Mutating an antibody against Oryzias cystatin-B

Target, cystatin-B from Oryzias: LKCKRGLTETRVANEDIQKICNLVKDRAEEMAGKRFDLFGAISYRSQVVAGIMYYIKVRTVIGKENFVHIEVFEDLEGNTELVKIQDGHKYPDPIEPL

Starting antibody Fv: VH: QVQLQESGPGLVKPSETLSLTCTVSGFSVSNHRLHWVRQAPGKGLEWLGVIAGKIFKLYNTPFTSRLTISVDTSKNQFSLKLSSVTAADTAVYYCAREEDHAFAHWGQGTLVTVSS VL: EIVLTQSPDFQSVTPKEKVTITCRASQSVSKYLHWYQQKPDQSPKLLIKHASQLASGIPSRFSGSGSGTDFTLTINSLEAEDAATYYCQQSLDLAFTFGQGTKLEIK

A model of the two together, with the target as the first chain:
Amino acid sequence: LKCKRGLTETRVANEDIQKICNLVKDRAEEMAGKRFDLFGAISYRSQVVAGIMYYIKVRTVIGKENFVHIEVFEDLEGNTELVKIQDGHKYPDPIEPL
Amino acid sequence: QVQLQESGPGLVKPSETLSLTCTVSGFSVSNHRLHWVRQAPGKGLEWLGVIAGKIFKLYNTPFTSRLTISVDTSKNQFSLKLSSVTAADTAVYYCAREEDHAFAHWGQGTLVTVSS
Amino acid sequence: EIVLTQSPDFQSVTPKEKVTITCRASQSVSKYLHWYQQKPDQSPKLLIKHASQLASGIPSRFSGSGSGTDFTLTINSLEAEDAATYYCQQSLDLAFTFGQGTKLEIK
Repeated sequence: LKCKRGLTETRVANEDIQKICNLVKDRAEEMAGKRFDLFGAISYRSQVVAGIMYYIKVRTVIGKENFVHIEVFEDLEGNTELVKIQDGHKYPDPIEPL
Repeated sequence: QVQLQESGPGLVKPSETLSLTCTVSGFSVSNHRLHWVRQAPGKGLEWLGVIAGKIFKLYNTPFTSRLTISVDTSKNQFSLKLSSVTAADTAVYYCAREEDHAFAHWGQGTLVTVSS
Repeated sequence: EIVLTQSPDFQSVTPKEKVTITCRASQSVSKYLHWYQQKPDQSPKLLIKHASQLASGIPSRFSGSGSGTDFTLTINSLEAEDAATYYCQQSLDLAFTFGQGTKLEIK
């Protein structure tokens, strides 16, 4: 029943999570192969792993509902790396690592 | 115990701004997805918009130019402003908290009448 | 925009009878369909979430079924206090939308 140690429950995003999203937006567009109308954080989960891994639901379009799930690693020195992006999510889709 | 309570003027003149506040208790406004829904007399429910974490906002399309939803974390409140109102904006206004993607918690509603 | 259409708009019913109300979505909403009861001059009350999950404190005579586009709310053995207007609501997409409502009255 306990598959991921130290992984938080889903939380409402805050300004700190939005800052992480802003730092990786250009890289996310590059990896997704398209531009996003916006990149607004909705919710997230986190996990301590010699740094922090963030799993974030991000809203990407204005007129049509679309969400991406991103995985972002923040190392102990505060550097961020976009690890993965999954496009095509709907609003209620749960945040699942991998 | 989770509670939400709407407050604000019951009468607003046409072309002016409707302003309502939802005061909550039993939870922090910054930790939940919070919505406004309205219901014109004798009519059905109409979703207006959502705010979450002070940073995520989305408004129903007909209202995008007139609606503002905001949060005051120090007072544990969130609010609605609807500009340039007409008689068509007369309704009972509800605040609601989303839980598991449904509205499990509602305020009691407040009637706002738009009239000269 | 996902349009939800309820049937019937209005139904006059006898106590202890079984009542069904339908909600049809213009496109799939998966299981993200919820039902509310609203009595006159009251706020809506959540009855069923995620198509079939009974909300806390709701009597077991209420049940829900369906997925995708076709959903049903059932009241087994109607009680007089069940006279109300019932709404379905989808949460697959923002903006959330509601059905037009079904009013139940007691004969």

The target site spans V12, A13, N14, E15 and Q18 at the start of a helix, a strand surface including G40, I42, R59 and F67, and loops bearing L38, E65, K90, Y91 and P92. Antibody residues are marked heavy or light and numbered sequentially along each chain; unmarked residues are the target's. All structures and binding changes here are computed, not measured. Each candidate is compared with the reference, the best design so far.

1. Q: Heavy R33 in CDR-H1 hydrogen-bonds to and lies against Y91, while heavy H101 in CDR-H3 touches P92. Does heavy R33->V/H101->F improve or spoil binding? A: It improves predicted binding and becomes the reference. Heavy V33 only grazes V12 and Y91, while heavy F101 meets both Y91 and P92. A nonpolar ring plausibly suits these two rings, but neither mutation can be credited alone.

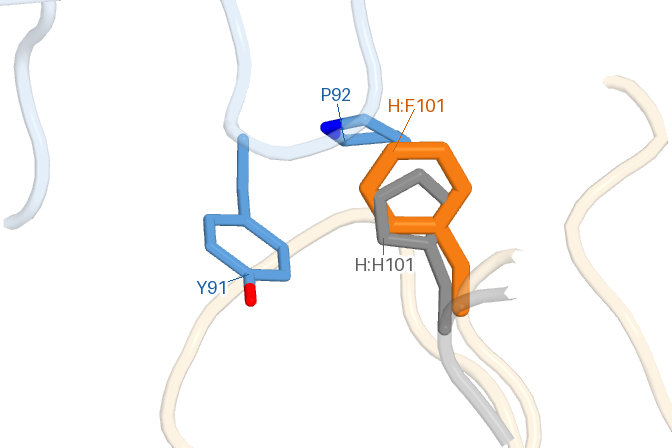
Heavy H101->F beside Y91 and P92, with the old side chain gray, the new orange and target residues blue. The close-ups each come from a single predicted structure, whose polar contacts are dashed; the text goes by what most predictions agree on, which may be fewer bonds.

2. Q: Heavy F101 rests on Y91 and P92. Would heavy F101->L be preferred over the reference? A: No, neither is predicted to bind better, so phenylalanine stays. Leucine keeps both contacts, suggesting that aromaticity is not essential.

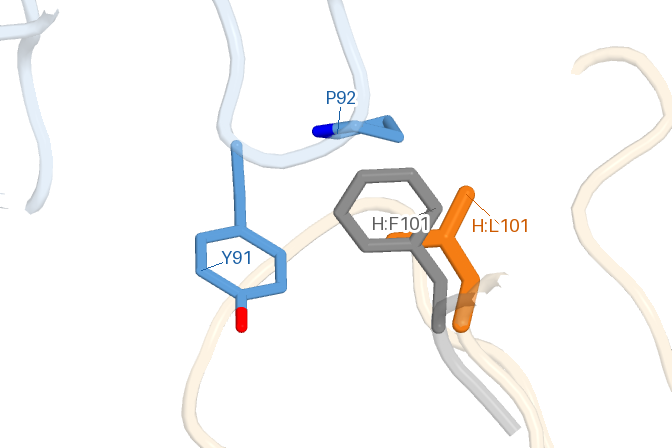
Heavy F101->L beside Y91 and P92.

3. Q: Does heavy F101->M, at the same contact with Y91 and P92, strengthen binding? A: No, predicted binding weakens. Both contacts persist, while heavy I55 shifts from A13 toward E15 and Q18. Flexible methionine may fit less snugly than a ring or branched chain, though the contacts do not settle this.

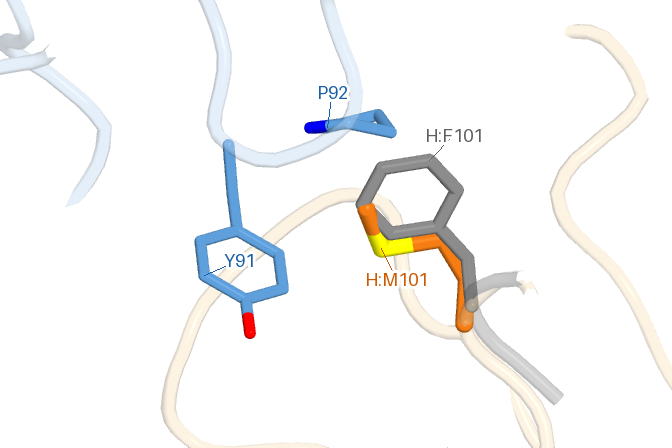
Heavy F101->M beside Y91 and P92.

4. Q: Light L94 in CDR-L3 touches Y91. Does light L94->M reduce the antibody's hold? A: No, the modelled hold becomes firmer, and the mutation is kept. Methionine retains Y91, and its backbone hydrogen-bonds to R59. Light L92 gains a backbone hydrogen bond with Y91, heavy F56 reaches G40, and heavy I55 loses A13. The unbranched chain may let the loop settle closer.

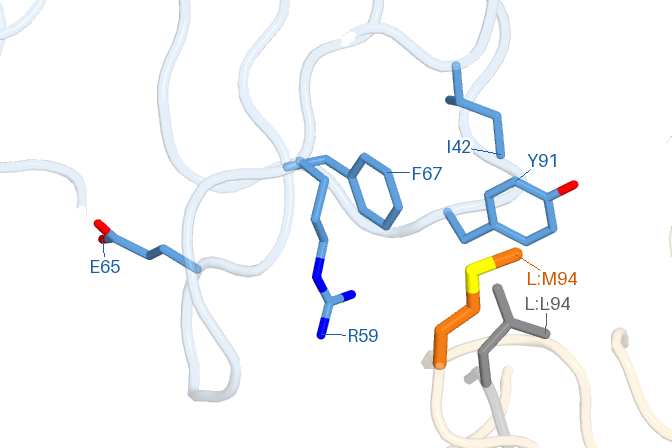
Light L94->M among I42, R59, E65, F67 and Y91.

5. Q: Heavy L58 in CDR-H2 lies against R59. Does heavy L58->D tend to improve or spoil binding? A: It is predicted to spoil it, so leucine stays. Aspartate forms a salt bridge with R59, and light D93 gains one with K90. These pairs probably fail to repay the lost nonpolar contact and the cost of stripping water from charges.

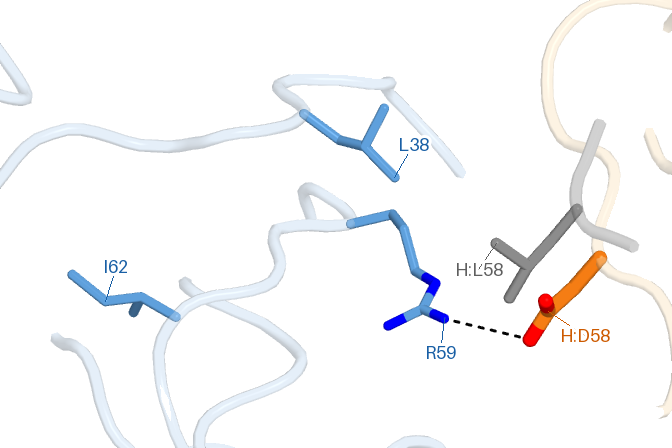
Heavy L58->D near L38, R59 and I62.

6. Q: Heavy E98 in CDR-H3 touches Y91 and hydrogen-bonds to it. Would heavy E98->M be preferred? A: No, the reference is predicted to bind far better. The candidate cannot be placed reliably on the target, so its contacts are unknown. Losing the carboxylate's hydrogen bond is a likely cause.

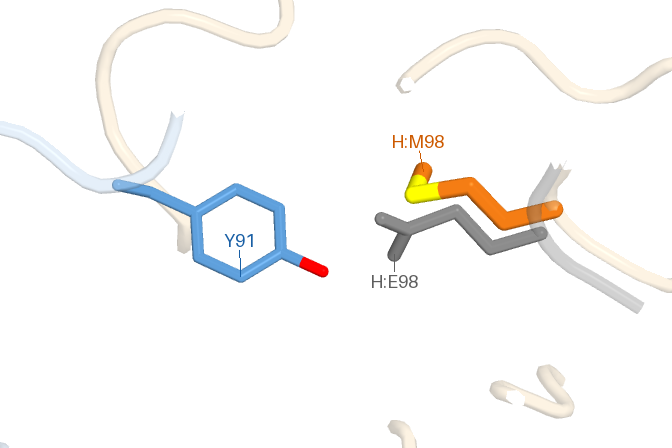
Heavy E98->M with Y91.

7. Q: Light F96 in CDR-L3 sits against Y91. Does light F96->M strengthen the hold? A: Yes, predicted binding strengthens, and this becomes the reference. Methionine only brushes Y91, but light M94 gains contact with F67 and a backbone hydrogen bond to E65, and heavy F56 reaches L38. Removing the ring may give neighbours room to fit.

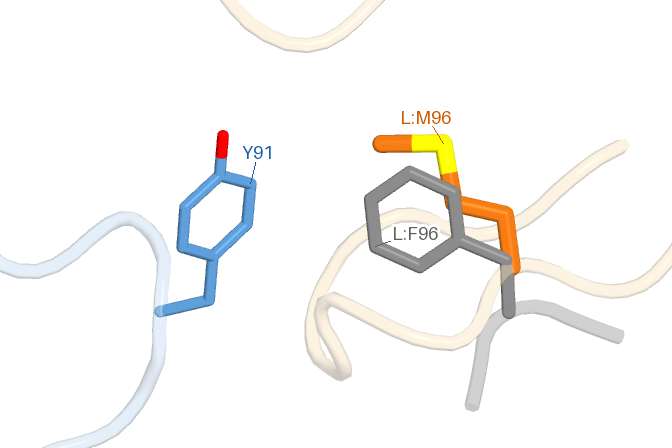
Light F96->M with Y91.

8. Q: Heavy F101 contacts Y91 and P92. Does heavy F101->Y reduce the hold? A: No, the computed hold is essentially unaffected, and the reference stands. Tyrosine makes the same contacts, so its hydroxyl apparently adds little.

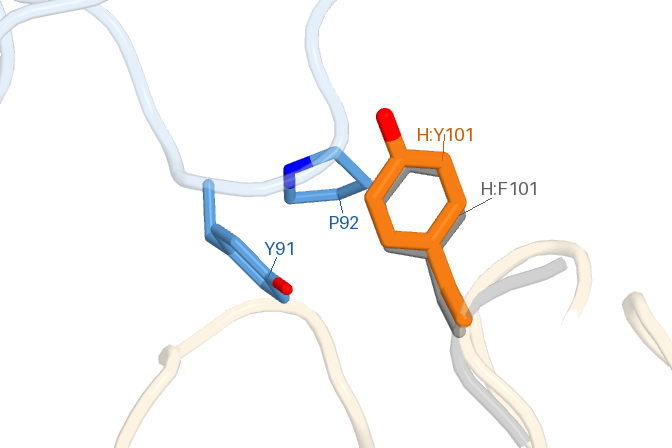
Heavy F101->Y beside Y91 and P92.

9. Q: Heavy G53 in CDR-H2 lightly touches V12 and A13. Does heavy G53->K improve or spoil binding? A: It is predicted to spoil it badly. Lysine reaches N14 and the light A95 backbone hydrogen-bonds to E65, but heavy F56 loses L38 and G40. A large side chain may push CDR-H2 out of position.

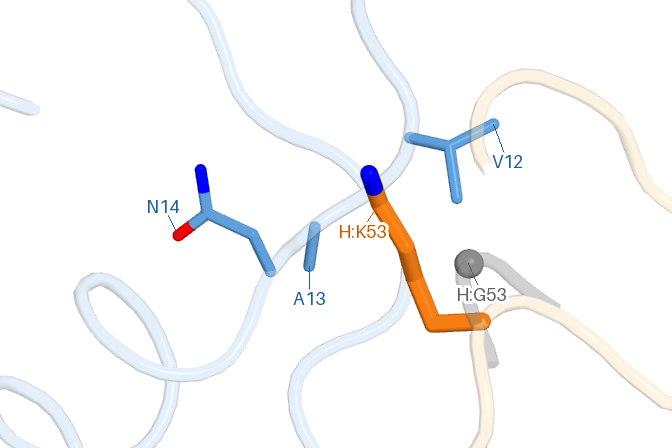
Heavy G53->K near V12, A13 and N14.

10. Q: Heavy K54 in CDR-H2 forms a salt bridge with E15, and light Y32 in CDR-L1 touches P92. Would heavy K54->S/light Y32->M be preferred? A: No, predicted binding is similar, and neither mutation is kept. Serine finds no lasting contact, methionine retains P92, and light M94 loses its bond to E65. The salt bridge seems dispensable, although the mutations could offset each other.

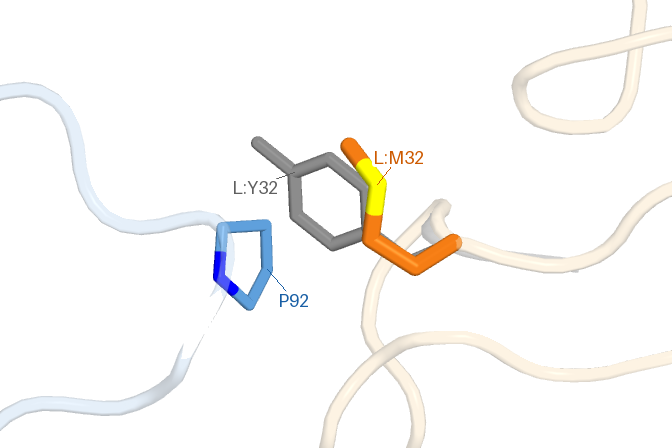
Light Y32->M beside P92.

11. Q: Heavy I55 in CDR-H2 rests on N14 and E15. Does heavy I55->V strengthen binding? A: No, predicted binding stays roughly where it was, and isoleucine remains. Valine keeps both contacts and adds A13, while light M94 loses its bond to E65. Either branched side chain seems adequate.

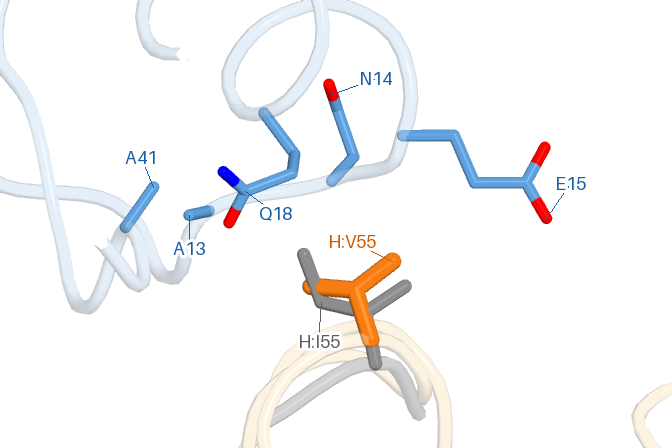
Heavy I55->V among A13, N14, E15, Q18 and A41.

12. Q: Light M94 touches I42, F67 and Y91, and its backbone hydrogen-bonds to E65. Does light M94->K reduce the hold? A: Yes, the predicted hold is greatly reduced, and no dependable bound arrangement emerges. A patch that accepts leucine and methionine probably resists a buried positive charge, especially near R59.

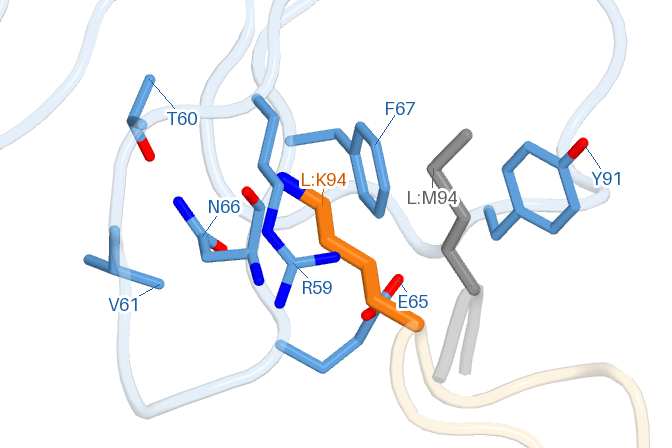
Light M94->K, laid onto the earlier design's pose, near R59, E65, F67 and Y91.

13. Q: Heavy G53 just grazes V12 and A13. Does heavy G53->L improve or spoil binding? A: Predicted binding is much worse. Leucine touches N14 and the light A95 backbone bonds to E65, but heavy F56 loses G40. Since lysine fares similarly, bulk or the loss of glycine's backbone freedom is a likelier cause than charge.

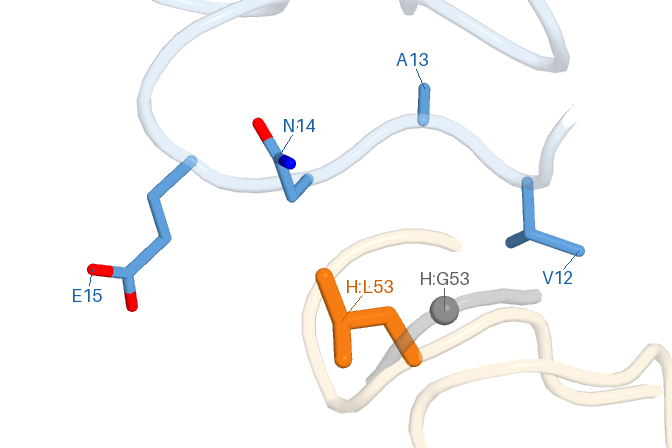
Heavy G53->L near V12, A13, N14 and E15.

14. Q: Light D93 in CDR-L3 forms a salt bridge with R59 and lies against the similarly charged E65. Would light D93->N be preferred? A: Yes, it is predicted to bind better and is carried forward. Asparagine gives up the salt bridge but still touches E65, which gains a hydrogen bond from the light A95 backbone. Relief of repulsion probably outweighs the lost pairing.

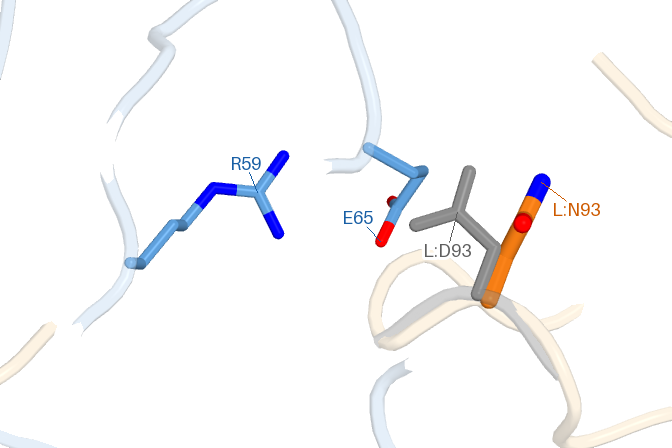
Light D93->N beside R59 and E65.

15. Q: Light L92 in CDR-L3 leans on K90 and P92. Does light L92->I strengthen binding? A: No, computed binding hardly moves, and leucine stays. Isoleucine keeps both contacts and makes a backbone hydrogen bond with Y91. The two isomers appear to cover this loop equally well.

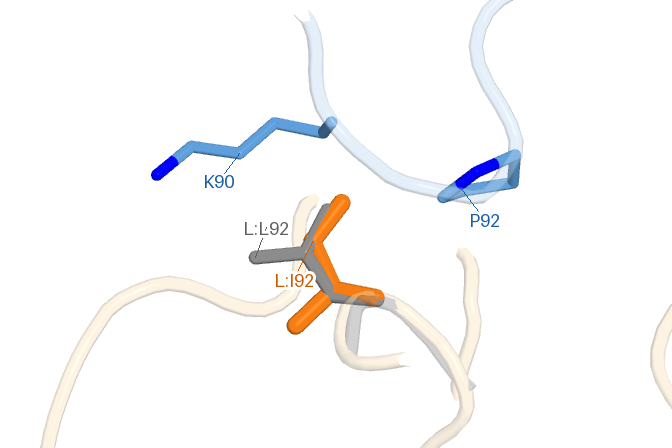
Light L92->I beside K90 and P92.

16. Q: Heavy F56 in CDR-H2 contacts L38, G40, I42 and R59. Does heavy F56->V reduce the hold? A: Yes, the modelled hold is reduced. Valine retains G40 and I42 but misses L38 and R59, while heavy I55 trades A13 for Q18. Valine is probably too small to span this surface.

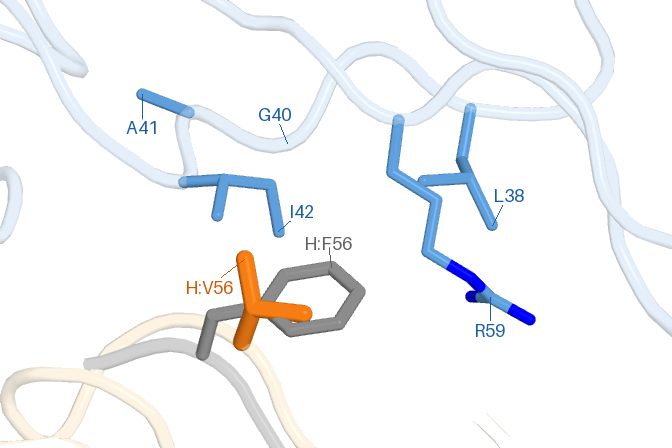
Heavy F56->V among L38, G40, A41, I42 and R59.

17. Q: Heavy G53 still skims V12 and A13 with light N93 in place. Does heavy G53->L improve or spoil binding in this setting? A: It is predicted to spoil it severely. Leucine makes no stable target contact, and heavy F56 again loses G40, suggesting that added bulk disturbs the loop here too.

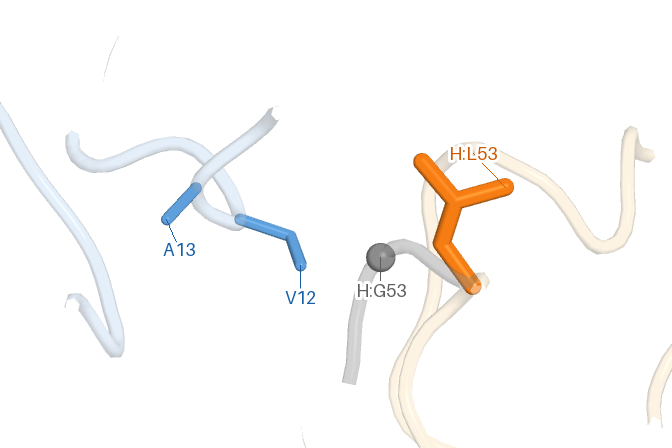
Heavy G53->L near V12 and A13.

The best design is candidate 14, carrying heavy R33->V/H101->F and light D93->N/L94->M/F96->M. It is predicted to bind far better than the start, with a confidently modelled interface.

Final antibody: VH: QVQLQESGPGLVKPSETLSLTCTVSGFSVSNHVLHWVRQAPGKGLEWLGVIAGKIFKLYNTPFTSRLTISVDTSKNQFSLKLSSVTAADTAVYYCAREEDFAFAHWGQGTLVTVSS VL: EIVLTQSPDFQSVTPKEKVTITCRASQSVSKYLHWYQQKPDQSPKLLIKHASQLASGIPSRFSGSGSGTDFTLTINSLEAEDAATYYCQQSLNMAMTFGQGTKLEIK

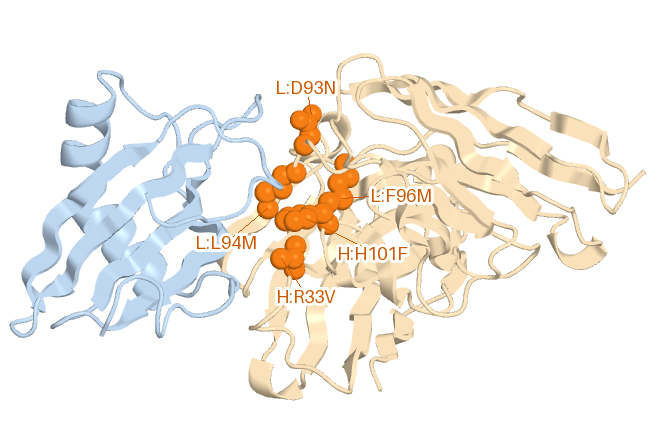
The final complex, with the target pale blue, the antibody pale orange and side chains that differ from the start as orange spheres.

The predictions favor surrounding Y91 and P92 with mostly nonpolar side chains while keeping heavy E98 as a hydrogen-bond partner for Y91. Heavy 101 accepts phenylalanine, tyrosine or leucine, with methionine poorer, and light 92 accepts leucine or isoleucine. CDR-L3 does best with methionine at light 94 against I42, F67 and Y91, methionine rather than phenylalanine at light 96, and neutral asparagine at light 93 beside E65.

In CDR-H2, they favor glycine at heavy 53, isoleucine or valine at heavy 55, a broad ring at heavy 56 across the strand surface, and leucine at heavy 58 against R59. They disfavor bulk at heavy 53, a small side chain at heavy 56, a positive charge at light 94, and trading the nonpolar contact at heavy 58 for a salt bridge.